# A nanobody against a RelE/ParE family toxin, mutation by mutation

## The starting design

The starting design was a 117-residue nanobody (VHH) modelled against a type II toxin-antitoxin system RelE/ParE family toxin from Hyphomicrobiales. All structures and outcomes described here were computed, and none was measured in an experiment.

Target sequence: MPTRVEWHPGAFADLEELDPTVRQRVTDAVGRLRFLDDPKQRLLPYVETLKGYWKLRVGDYRVVCQLKRDAQGQLIVVINVVHRGEAYRSRSVRTIQRRSED

Starting design: QVQLQESGGGLVQAGGSLRLSCAASGSTFRIKFMGWYRQAPGKQRELVAVIARDWKKYADSVKGRFTISRDNAKNTVYLQMDSLRPEDTAVYYCNAELLTIKGTQYWGQGTQVTVSS

Predicted starting complex, target first:
């Protein structure tokens, strides 16, 4: 069975605020991760303050996620959707850290 | 709600072809991607093919033999199955995944494909 993807409610709200064309491209790219043999083929790891998180690049946007494994297999949790220029700003970092704690 | 109706299954000799159809109805605008899974008796359900707006994916066992396609005007997905083998015998299920927080899925009731030698 393919990898599962779930969204933090805040990340889903961020997605819905995007321009419709951007929203469609982001959702298509995230959905594609489910069907890769290894999602790390498309994901890049963060370092330093965001070590342990992964990003998916979609045009000018970054999809921040966590990779988890449970009894049903691999799970990708989308934590944040943010413009590349905002990805390392302190507000985005705090949002990512807060959302990862549920 | 989304309803999925499969059709096109049947009995065919090895080497033959079948074309499956899956028509989606209801609140279809939220469908992110659609696909085909299959389940042989005593086995787990497995992915056959999936189609989204800009990409497709096939199981290795069917690459080069099966083709997934979509008619957006009809909200219908097709699976063209060529060079069929007895190992392709299964119930084939249509699947749709919606854009929701949990990735809500809907399934058809299945259509039997039987490939005789």
């Amino acid at each position: 069975m393919p990898t599962r993807v779930e969204w933090h409610p805040g990340a889903f709200a961020d997605l819905e605020e995007l321009d419709p064309t951007v929203r469609q491209r982001v959702t298509d790219a995230v959905g594609r991760l489910r069907f890769l043999d290894d999602p790390k083929q498309r994901l890049l790891p963060y370092v330093e303050t965001l070590k342990g998180y992964w990003k998916l690049r979609v045009g000018d946007y970054r999809v921040v996620c966590q990779l988890k494994r449970d009894a049903q297999g691999q799970l990708i949790v989308v934590i944040n959707v943010v413009h590349r220029g905002e990805a390392y700003r302190s507000r985005s970092v705090r949002t990512i850290q807060r959302r990862s704690e549920d | 709600q989304v309803q999925l109706q499969e059709s096109g299954g049947g009995l065919v000799q090895a080497g033959g072809s079948l074309r499956l159809s899956c028509a989606a109805s209801g609140s279809t605008f939220r469908i992110k991607f659609m696909g085909w899974y299959r389940q042989a008796p005593g086995k787990q359900r497995e992915l056959v093919a999936v189609i989204a707006r800009d990409w497709k994916k096939y199981a290795d066992s069917v690459k080069g033999r099966f083709t997934i396609s979509r008619d957006n005007a009809k909200n219908t997905v097709y699976l063209q199955m060529d060079s069929l083998r007895p190992e392709d015998t299964a119930v084939y299920y249509c699947n749709a995944e919606l854009l929701t927080i949990k990735g809500t899925q809907y399934w058809g009731q299945g259509t039997q494909v039987t490939v005789s030698s």

Residues are numbered sequentially along each chain, without an antibody numbering scheme.

The binder surrounded target Phe35, on a helix, with Phe33 from CDR1, framework Leu47, and Val50, Trp55 and Lys57 from CDR2. In CDR3, Glu97 paired with target Arg34, while Leu99 lay against target Phe12 and Thr27. The loop then met a target strand, where binder Ile101 made a backbone hydrogen bond with Trp7 and binder Lys102 a salt bridge with Glu6. This design was the first lead, and each step was made on the current lead and compared with it.

## Step 1: Arg53Ile/Trp55Asp

Applied to this binder, Arg53Ile/Trp55Asp was predicted to be highly detrimental to binding and was discarded. In CDR2, Arg53 had touched target Gln24, and Trp55 had covered target Arg32 and Phe35. The variant could not be placed reliably. Losing the aromatic cover was a plausible cause, but the two mutations were not separated.

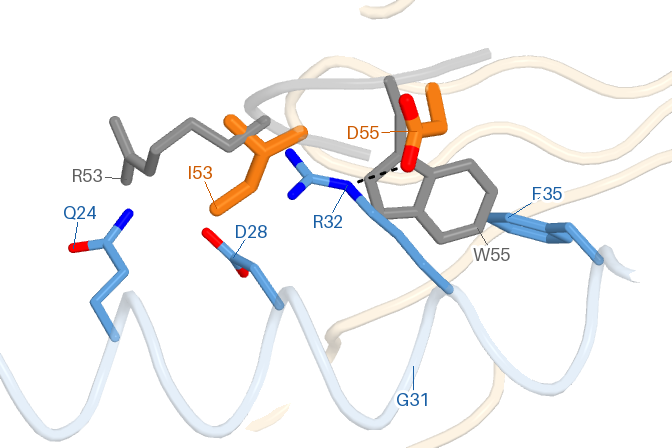
Arg53Ile/Trp55Asp near target Gln24, Asp28, Arg32 and Phe35, with old side chains in gray, new ones in orange and target residues in blue. Dashes in these pictures mark polar contacts in a single prediction; some don't hold up in repeat predictions, and the text doesn't count them.

## Step 2: Phe33Tyr

The Phe33Tyr variant was predicted to engage the target about as strongly as the current lead, which stayed in place. Binder Phe33 had rested on target Gly31 and Phe35. Tyrosine kept Phe35 and exchanged Gly31 for a contact and hydrogen bond with target Arg34, apparently an even trade.

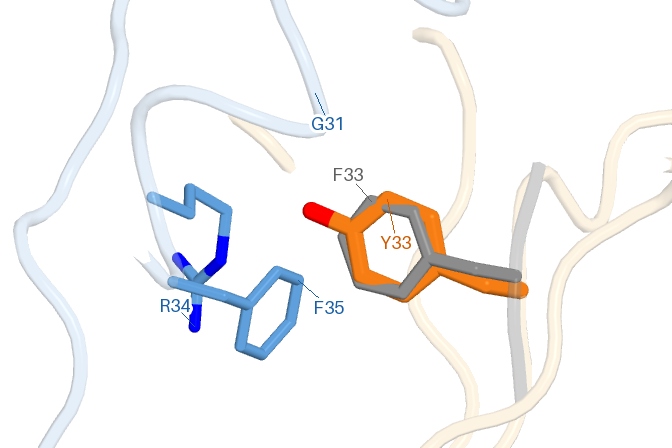
Phe33Tyr with target Gly31, Arg34 and Phe35.

## Step 3: Thr100Ile

The binder bearing Thr100Ile was expected to stick far worse than the current lead and was dropped. Thr100 in CDR3 had only grazed target Trp7 and Phe12, yet isoleucine left no dependable binding arrangement. Such light contacts did not explain the loss, though the threonine hydroxyl may have supported the loop's shape.

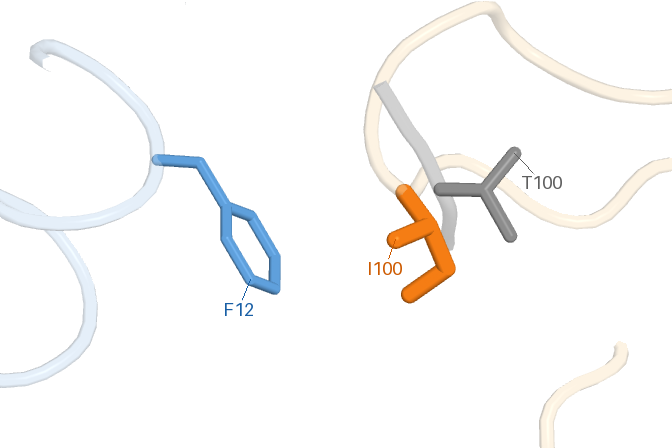
Thr100Ile beside target Phe12.

## Step 4: Val50Leu

Taking on Val50Leu brought a predicted loss of binding, so valine stayed. Both side chains met target Phe35 from CDR2. The longer leucine found no new partner and may have crowded the space around that ring.

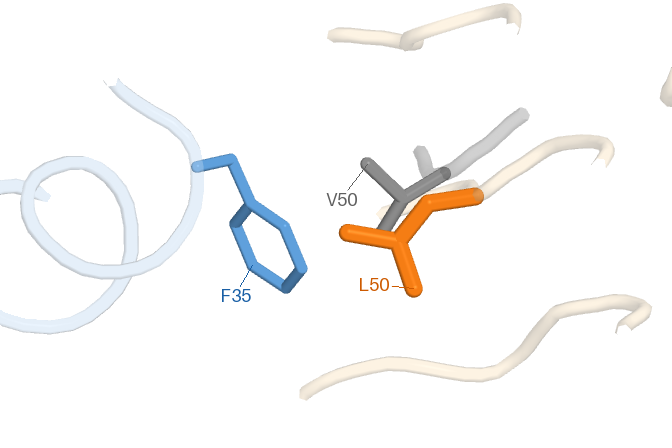
Val50Leu beside target Phe35.

## Step 5: Trp55Glu

For the binder carrying Trp55Glu, computed association was strongly disfavored relative to the current lead, and tryptophan was retained. Its ring had lain across target Arg32 and Phe35, whereas the glutamate variant had no trustworthy placement. A carboxylate might seem a natural partner for arginine, but this patch appeared to need a broad aromatic face.

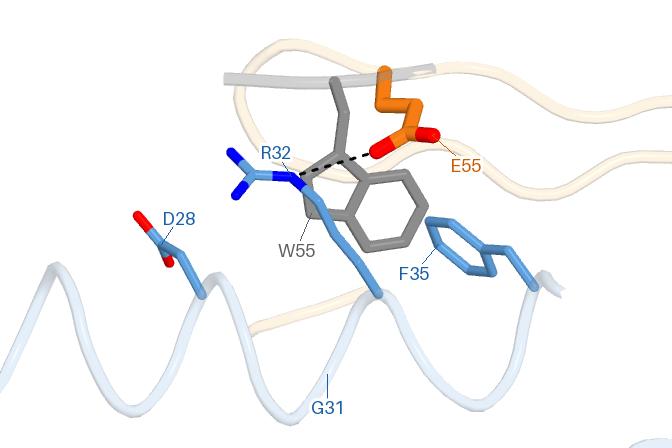
Trp55Glu with target Asp28, Gly31, Arg32 and Phe35.

## Step 6: Ile101Pro

Ile101Pro was predicted to be beneficial for binding, and the variant became the current lead. Proline kept this CDR3 position's backbone hydrogen bond with target Trp7 and its contact with Phe12, while giving up target Pro9. Having no backbone NH, proline can make that bond only through its carbonyl. The contacts did not explain the gain.

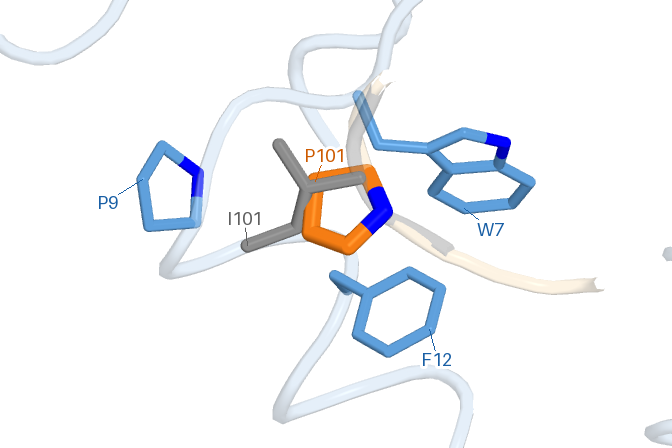
Ile101Pro with target Trp7, Pro9 and Phe12.

## Step 7: Thr100Ser

In the model, the Thr100Ser variant engaged the target about as strongly as the current lead, and it was not adopted. Serine, like threonine, just brushed target Trp7 and Phe12, while framework Tyr37 picked up target Met1 and Pro2. Set beside the isoleucine result, this suggested that the hydroxyl mattered more than the methyl group.

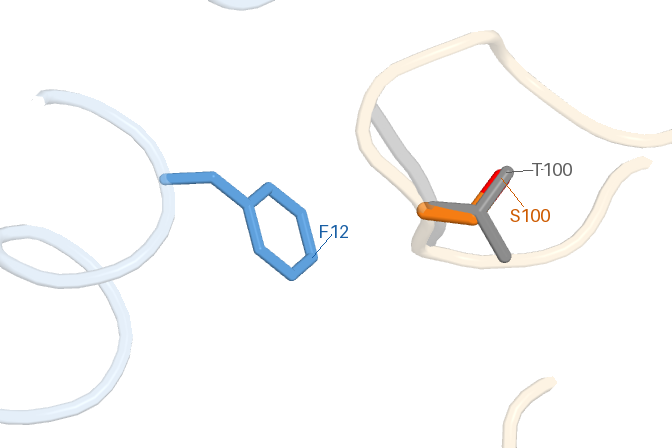
Thr100Ser beside target Phe12.

## Step 8: Asp54Tyr/Pro101Asp

The binder bearing Asp54Tyr/Pro101Asp was predicted to stick worse than the current lead and was set aside. Binder Asp54 had sat near the like charge of target Asp28, and tyrosine replaced that with contacts to Gln24, Arg25 and Asp28. Binder Asp101 kept the backbone bond and lay against target Trp7 as well as Phe12. A charge beside those rings may have been costly, but neither mutation was tested alone.

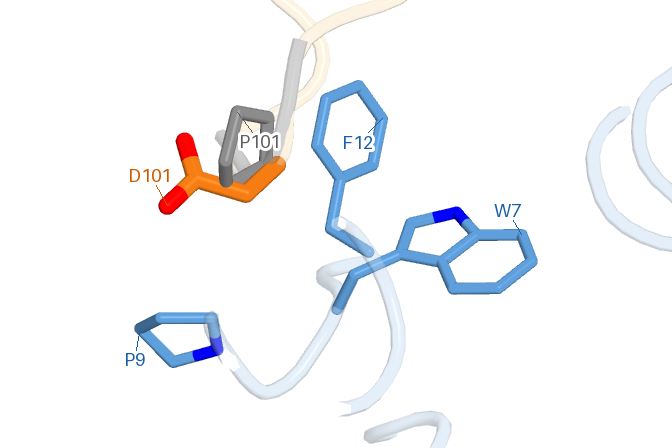
Pro101Asp with target Trp7, Pro9 and Phe12.

## Step 9: Trp55Tyr

Taking on Trp55Tyr left predicted binding essentially unchanged, and the lead stood. In the current lead, Trp55 also hydrogen-bonded to target Asp28. Tyrosine lost that bonding but still covered target Arg32 and Phe35, while binder Arg53 and Asp54 gained salt bridges to Asp28 and Arg32, respectively. A second aromatic residue thus seemed able to serve where glutamate had not.

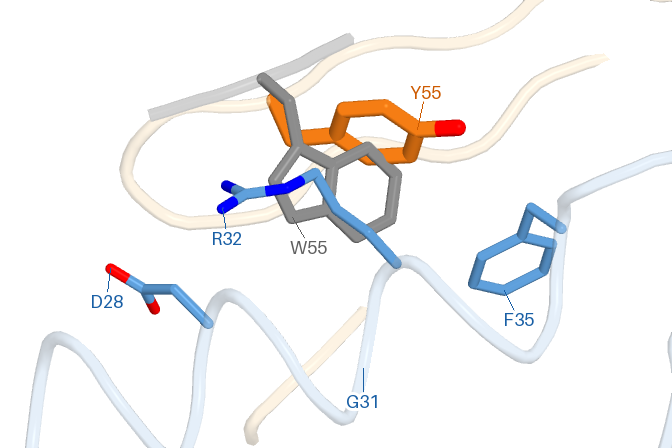
Trp55Tyr with target Asp28, Gly31, Arg32 and Phe35.

## Step 10: Pro101Gln

For the binder carrying Pro101Gln, modelled association was on par with the current lead, so proline stayed. Glutamine preserved the backbone bond to target Trp7 and the Phe12 contact, and it reached Pro9 as isoleucine had. Contacts elsewhere were both gained and lost. Since flexible glutamine matched proline, rigidity alone was unlikely to explain proline's earlier advantage.

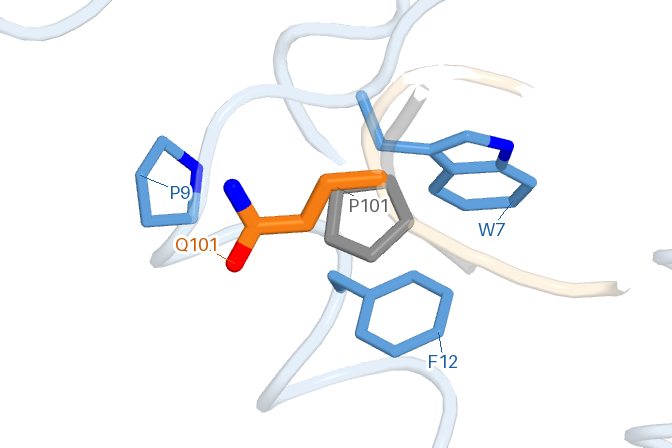
Pro101Gln with target Trp7, Pro9 and Phe12.

## Step 11: Arg53Asp

Applied to this binder, Arg53Asp was predicted to be neutral for binding and was not kept. Aspartate still hydrogen-bonded to target Gln24 but brought a negative charge close to target Asp28. Binder Lys32 gained a salt bridge to Asp28 and a hydrogen bond to Thr27, perhaps offsetting the repulsion.

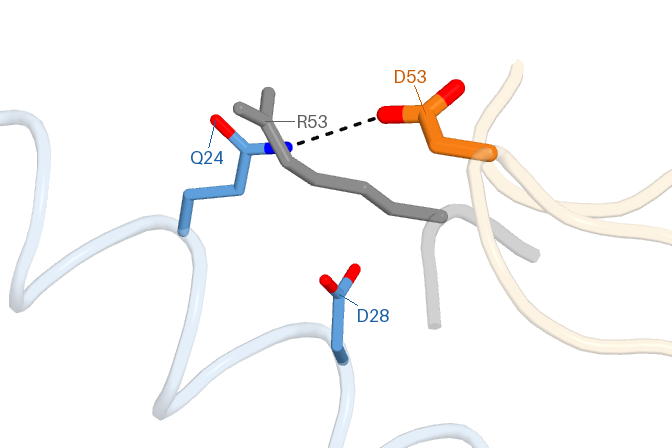
Arg53Asp with target Gln24 and Asp28.

## Step 12: Leu99Ile/Lys102Leu

The Leu99Ile/Lys102Leu variant was computed to engage the target less strongly than the current lead and was rejected. Ile99 touched target Phe12 and Thr27 just as leucine had. Leu102 remained against target Glu6 but could not form lysine's salt bridge. Either the missing charge pair or the altered branching at position 99 could have contributed.

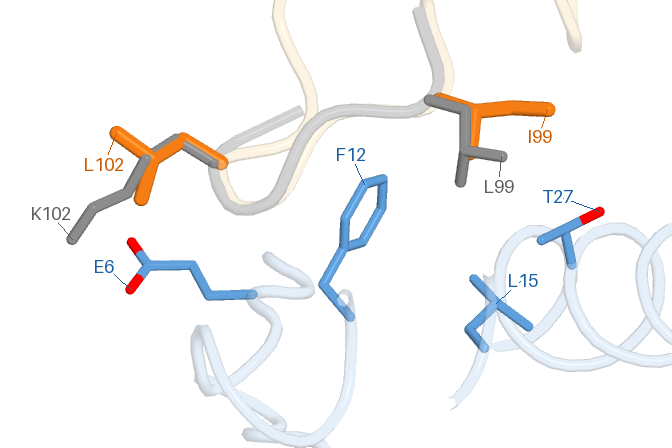
Leu99Ile/Lys102Leu with target Glu6, Phe12, Leu15 and Thr27.

## Step 13: Glu97Val

The binder bearing Glu97Val was predicted to stick far better than the current lead and replaced it. Valine gave up the salt bridge with target Arg34 but stayed against that residue. Binder Lys32 gained bonds to target Thr27 and Asp28, and binder Phe33 reached Arg32. Some contacts disappeared, including a salt bridge from binder Arg30 to target Glu16.

A salt bridge must repay the cost of stripping water from its charges. A compact nonpolar side chain may have been cheaper to bury here, letting CDR1 settle against the helix.

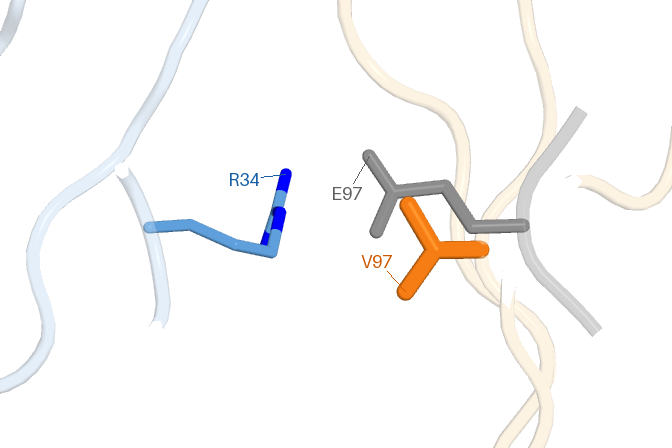
Glu97Val beside target Arg34.

## Step 14: Val97Glu/Lys102Leu

Taking on Val97Glu/Lys102Leu caused a large predicted loss of binding, and neither mutation was kept. The salt bridge with target Arg34 returned, the one with Glu6 vanished, and the recent gains at binder Lys32 and Phe33 were undone. Given the previous step, the reversion probably explained much of the loss, while the share due to Leu102 remained unknown.

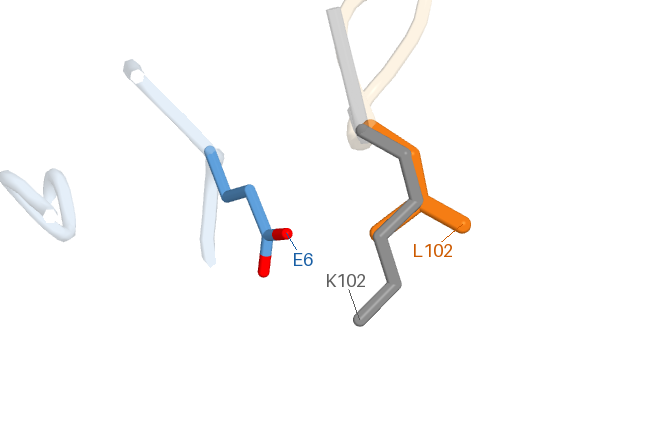
Lys102Leu beside target Glu6.

## Step 15: Phe33Leu

For the binder carrying Phe33Leu, predicted association was disfavored relative to the current lead, which was retained. Phenylalanine had spanned target Gly31, Arg32 and Phe35, but leucine reached only Phe35. Binder Lys32 and Arg53 also lost their salt bridges to target Asp28. New framework contacts from Tyr37 and Leu47 apparently did not make up for the thinner coverage of the helix.

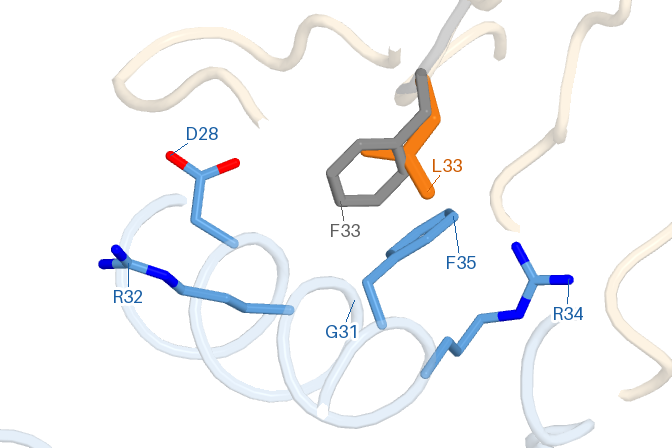
Phe33Leu with target Asp28, Gly31, Arg32, Arg34 and Phe35.

## Step 16: Arg30Ile/Leu99Phe

Arg30Ile/Leu99Phe was predicted to be severely detrimental to binding and was discarded. Binder position 30, in CDR1, had no stable target contact before or after. Phe99 kept target Phe12 and Thr27 and added Leu15. The ring may have been too bulky despite its extra contact, although an indirect effect of Ile30 could not be excluded.

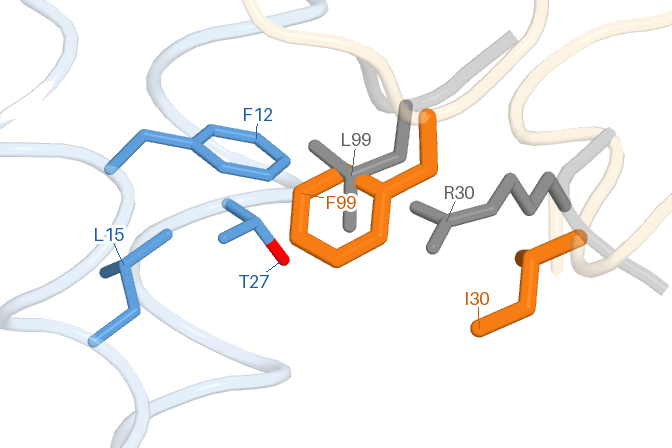
Arg30Ile/Leu99Phe with target Phe12, Leu15 and Thr27.

## Step 17: Val97Met/Leu99Ile

The Val97Met/Leu99Ile variant was expected to engage the target far less strongly than the current lead and was dropped. Met97 still met target Arg34, and Ile99 still met Phe12 and Thr27. Binder Lys57 traded its hydrogen bond to the backbone of target Phe35 for simple contact with that residue. The new shapes may have fitted less well, but neither mutation could be singled out.

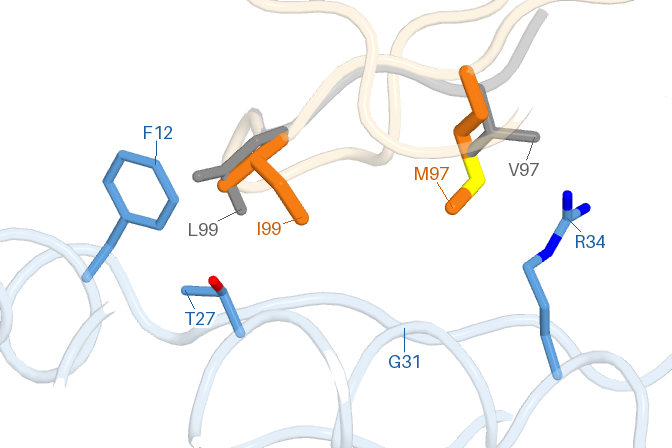
Val97Met/Leu99Ile with target Phe12, Thr27, Gly31 and Arg34.

## Step 18: Thr100Val

The binder bearing Thr100Val was modelled as sticking far worse than the current lead, so threonine stayed. Contact with target Trp7 and Phe12 remained marginal. Valine is nearly threonine's shape, with a methyl in place of the hydroxyl. Together with the serine and isoleucine results, this pointed to a role for that hydroxyl, possibly within CDR3 itself.

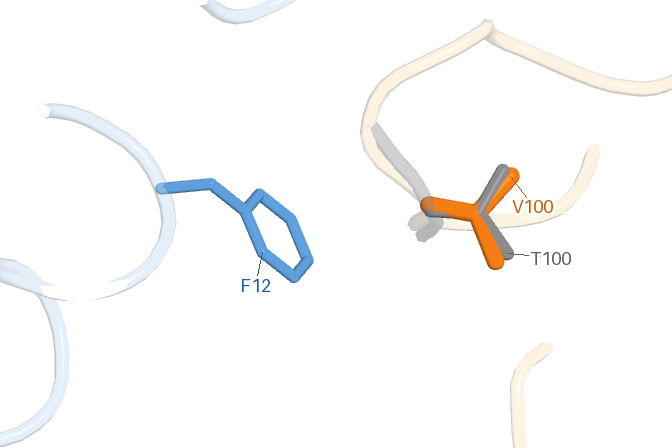
Thr100Val beside target Phe12.

## Step 19: Phe33Leu/Ala52Ile

Taking on Phe33Leu/Ala52Ile improved predicted binding, and the variant became the current lead. Leu33 again touched only target Phe35. In CDR2, Ala52 had made no lasting contact, whereas isoleucine reached target Asp28, Gly31, Arg32 and Phe35. Because Phe33Leu alone had fared worse on the same lead, the gain could be traced to Ile52, which probably filled space vacated by the ring. Whether it would help alongside Phe33 was not tested.

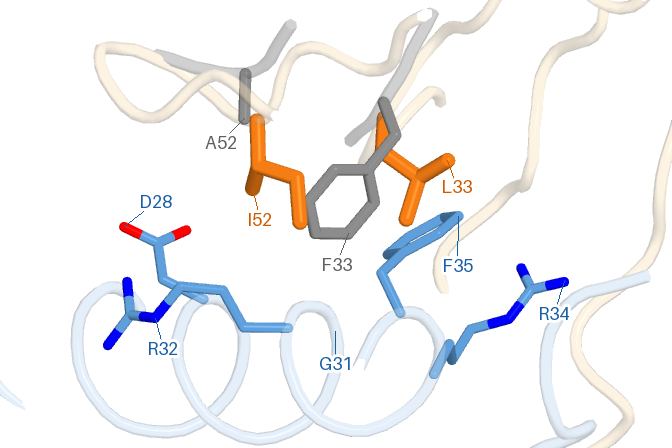
Phe33Leu/Ala52Ile with target Asp28, Gly31, Arg32, Arg34 and Phe35.

## The final design

The best design carried Phe33Leu/Ala52Ile/Glu97Val/Ile101Pro. It was predicted to bind far better than the starting design, and its interface was modelled with confidence.

Final design: QVQLQESGGGLVQAGGSLRLSCAASGSTFRIKLMGWYRQAPGKQRELVAVIIRDWKKYADSVKGRFTISRDNAKNTVYLQMDSLRPEDTAVYYCNAVLLTPKGTQYWGQGTQVTVSS

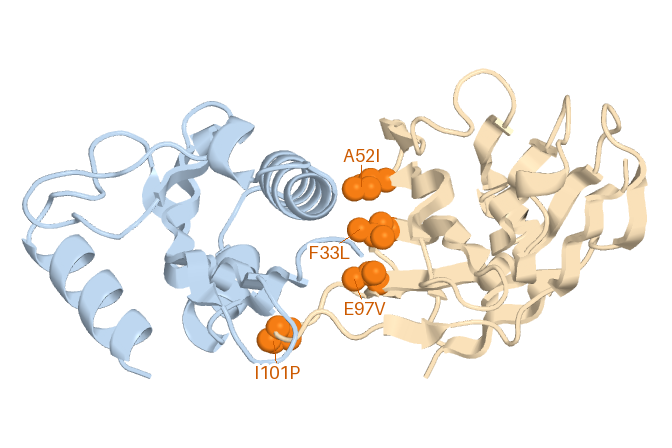
The whole final complex, with the target in pale blue, the binder in pale orange and side chains that differ from the start as orange spheres.

## What this target wants from a binder

The predictions favored a close nonpolar fit around target Phe35 and its helix, supplied by binder Leu33, Leu47, Val50, Ile52 and an aromatic residue at 55, either tryptophan or tyrosine. Against target Arg34, they strongly preferred valine at binder position 97 to the charge-matched glutamate.

Further along CDR3, they favored keeping Leu99 against target Phe12 and Thr27, a small hydroxyl-bearing residue at 100, and proline or glutamine at 101, with its backbone bonded to target Trp7. The best design also paired binder Lys32 and Arg53 with target Asp28, and binder Lys102 with target Glu6, although position 53 had tolerated a charge reversal in an earlier lead.

The binder changes to avoid, according to the predictions, were an acidic residue at 55, valine or isoleucine at 100, leucine at 50, and leucine at 33 without Ile52. Replacements of Leu99 or Lys102 also fared poorly, but were only ever tried alongside another mutation.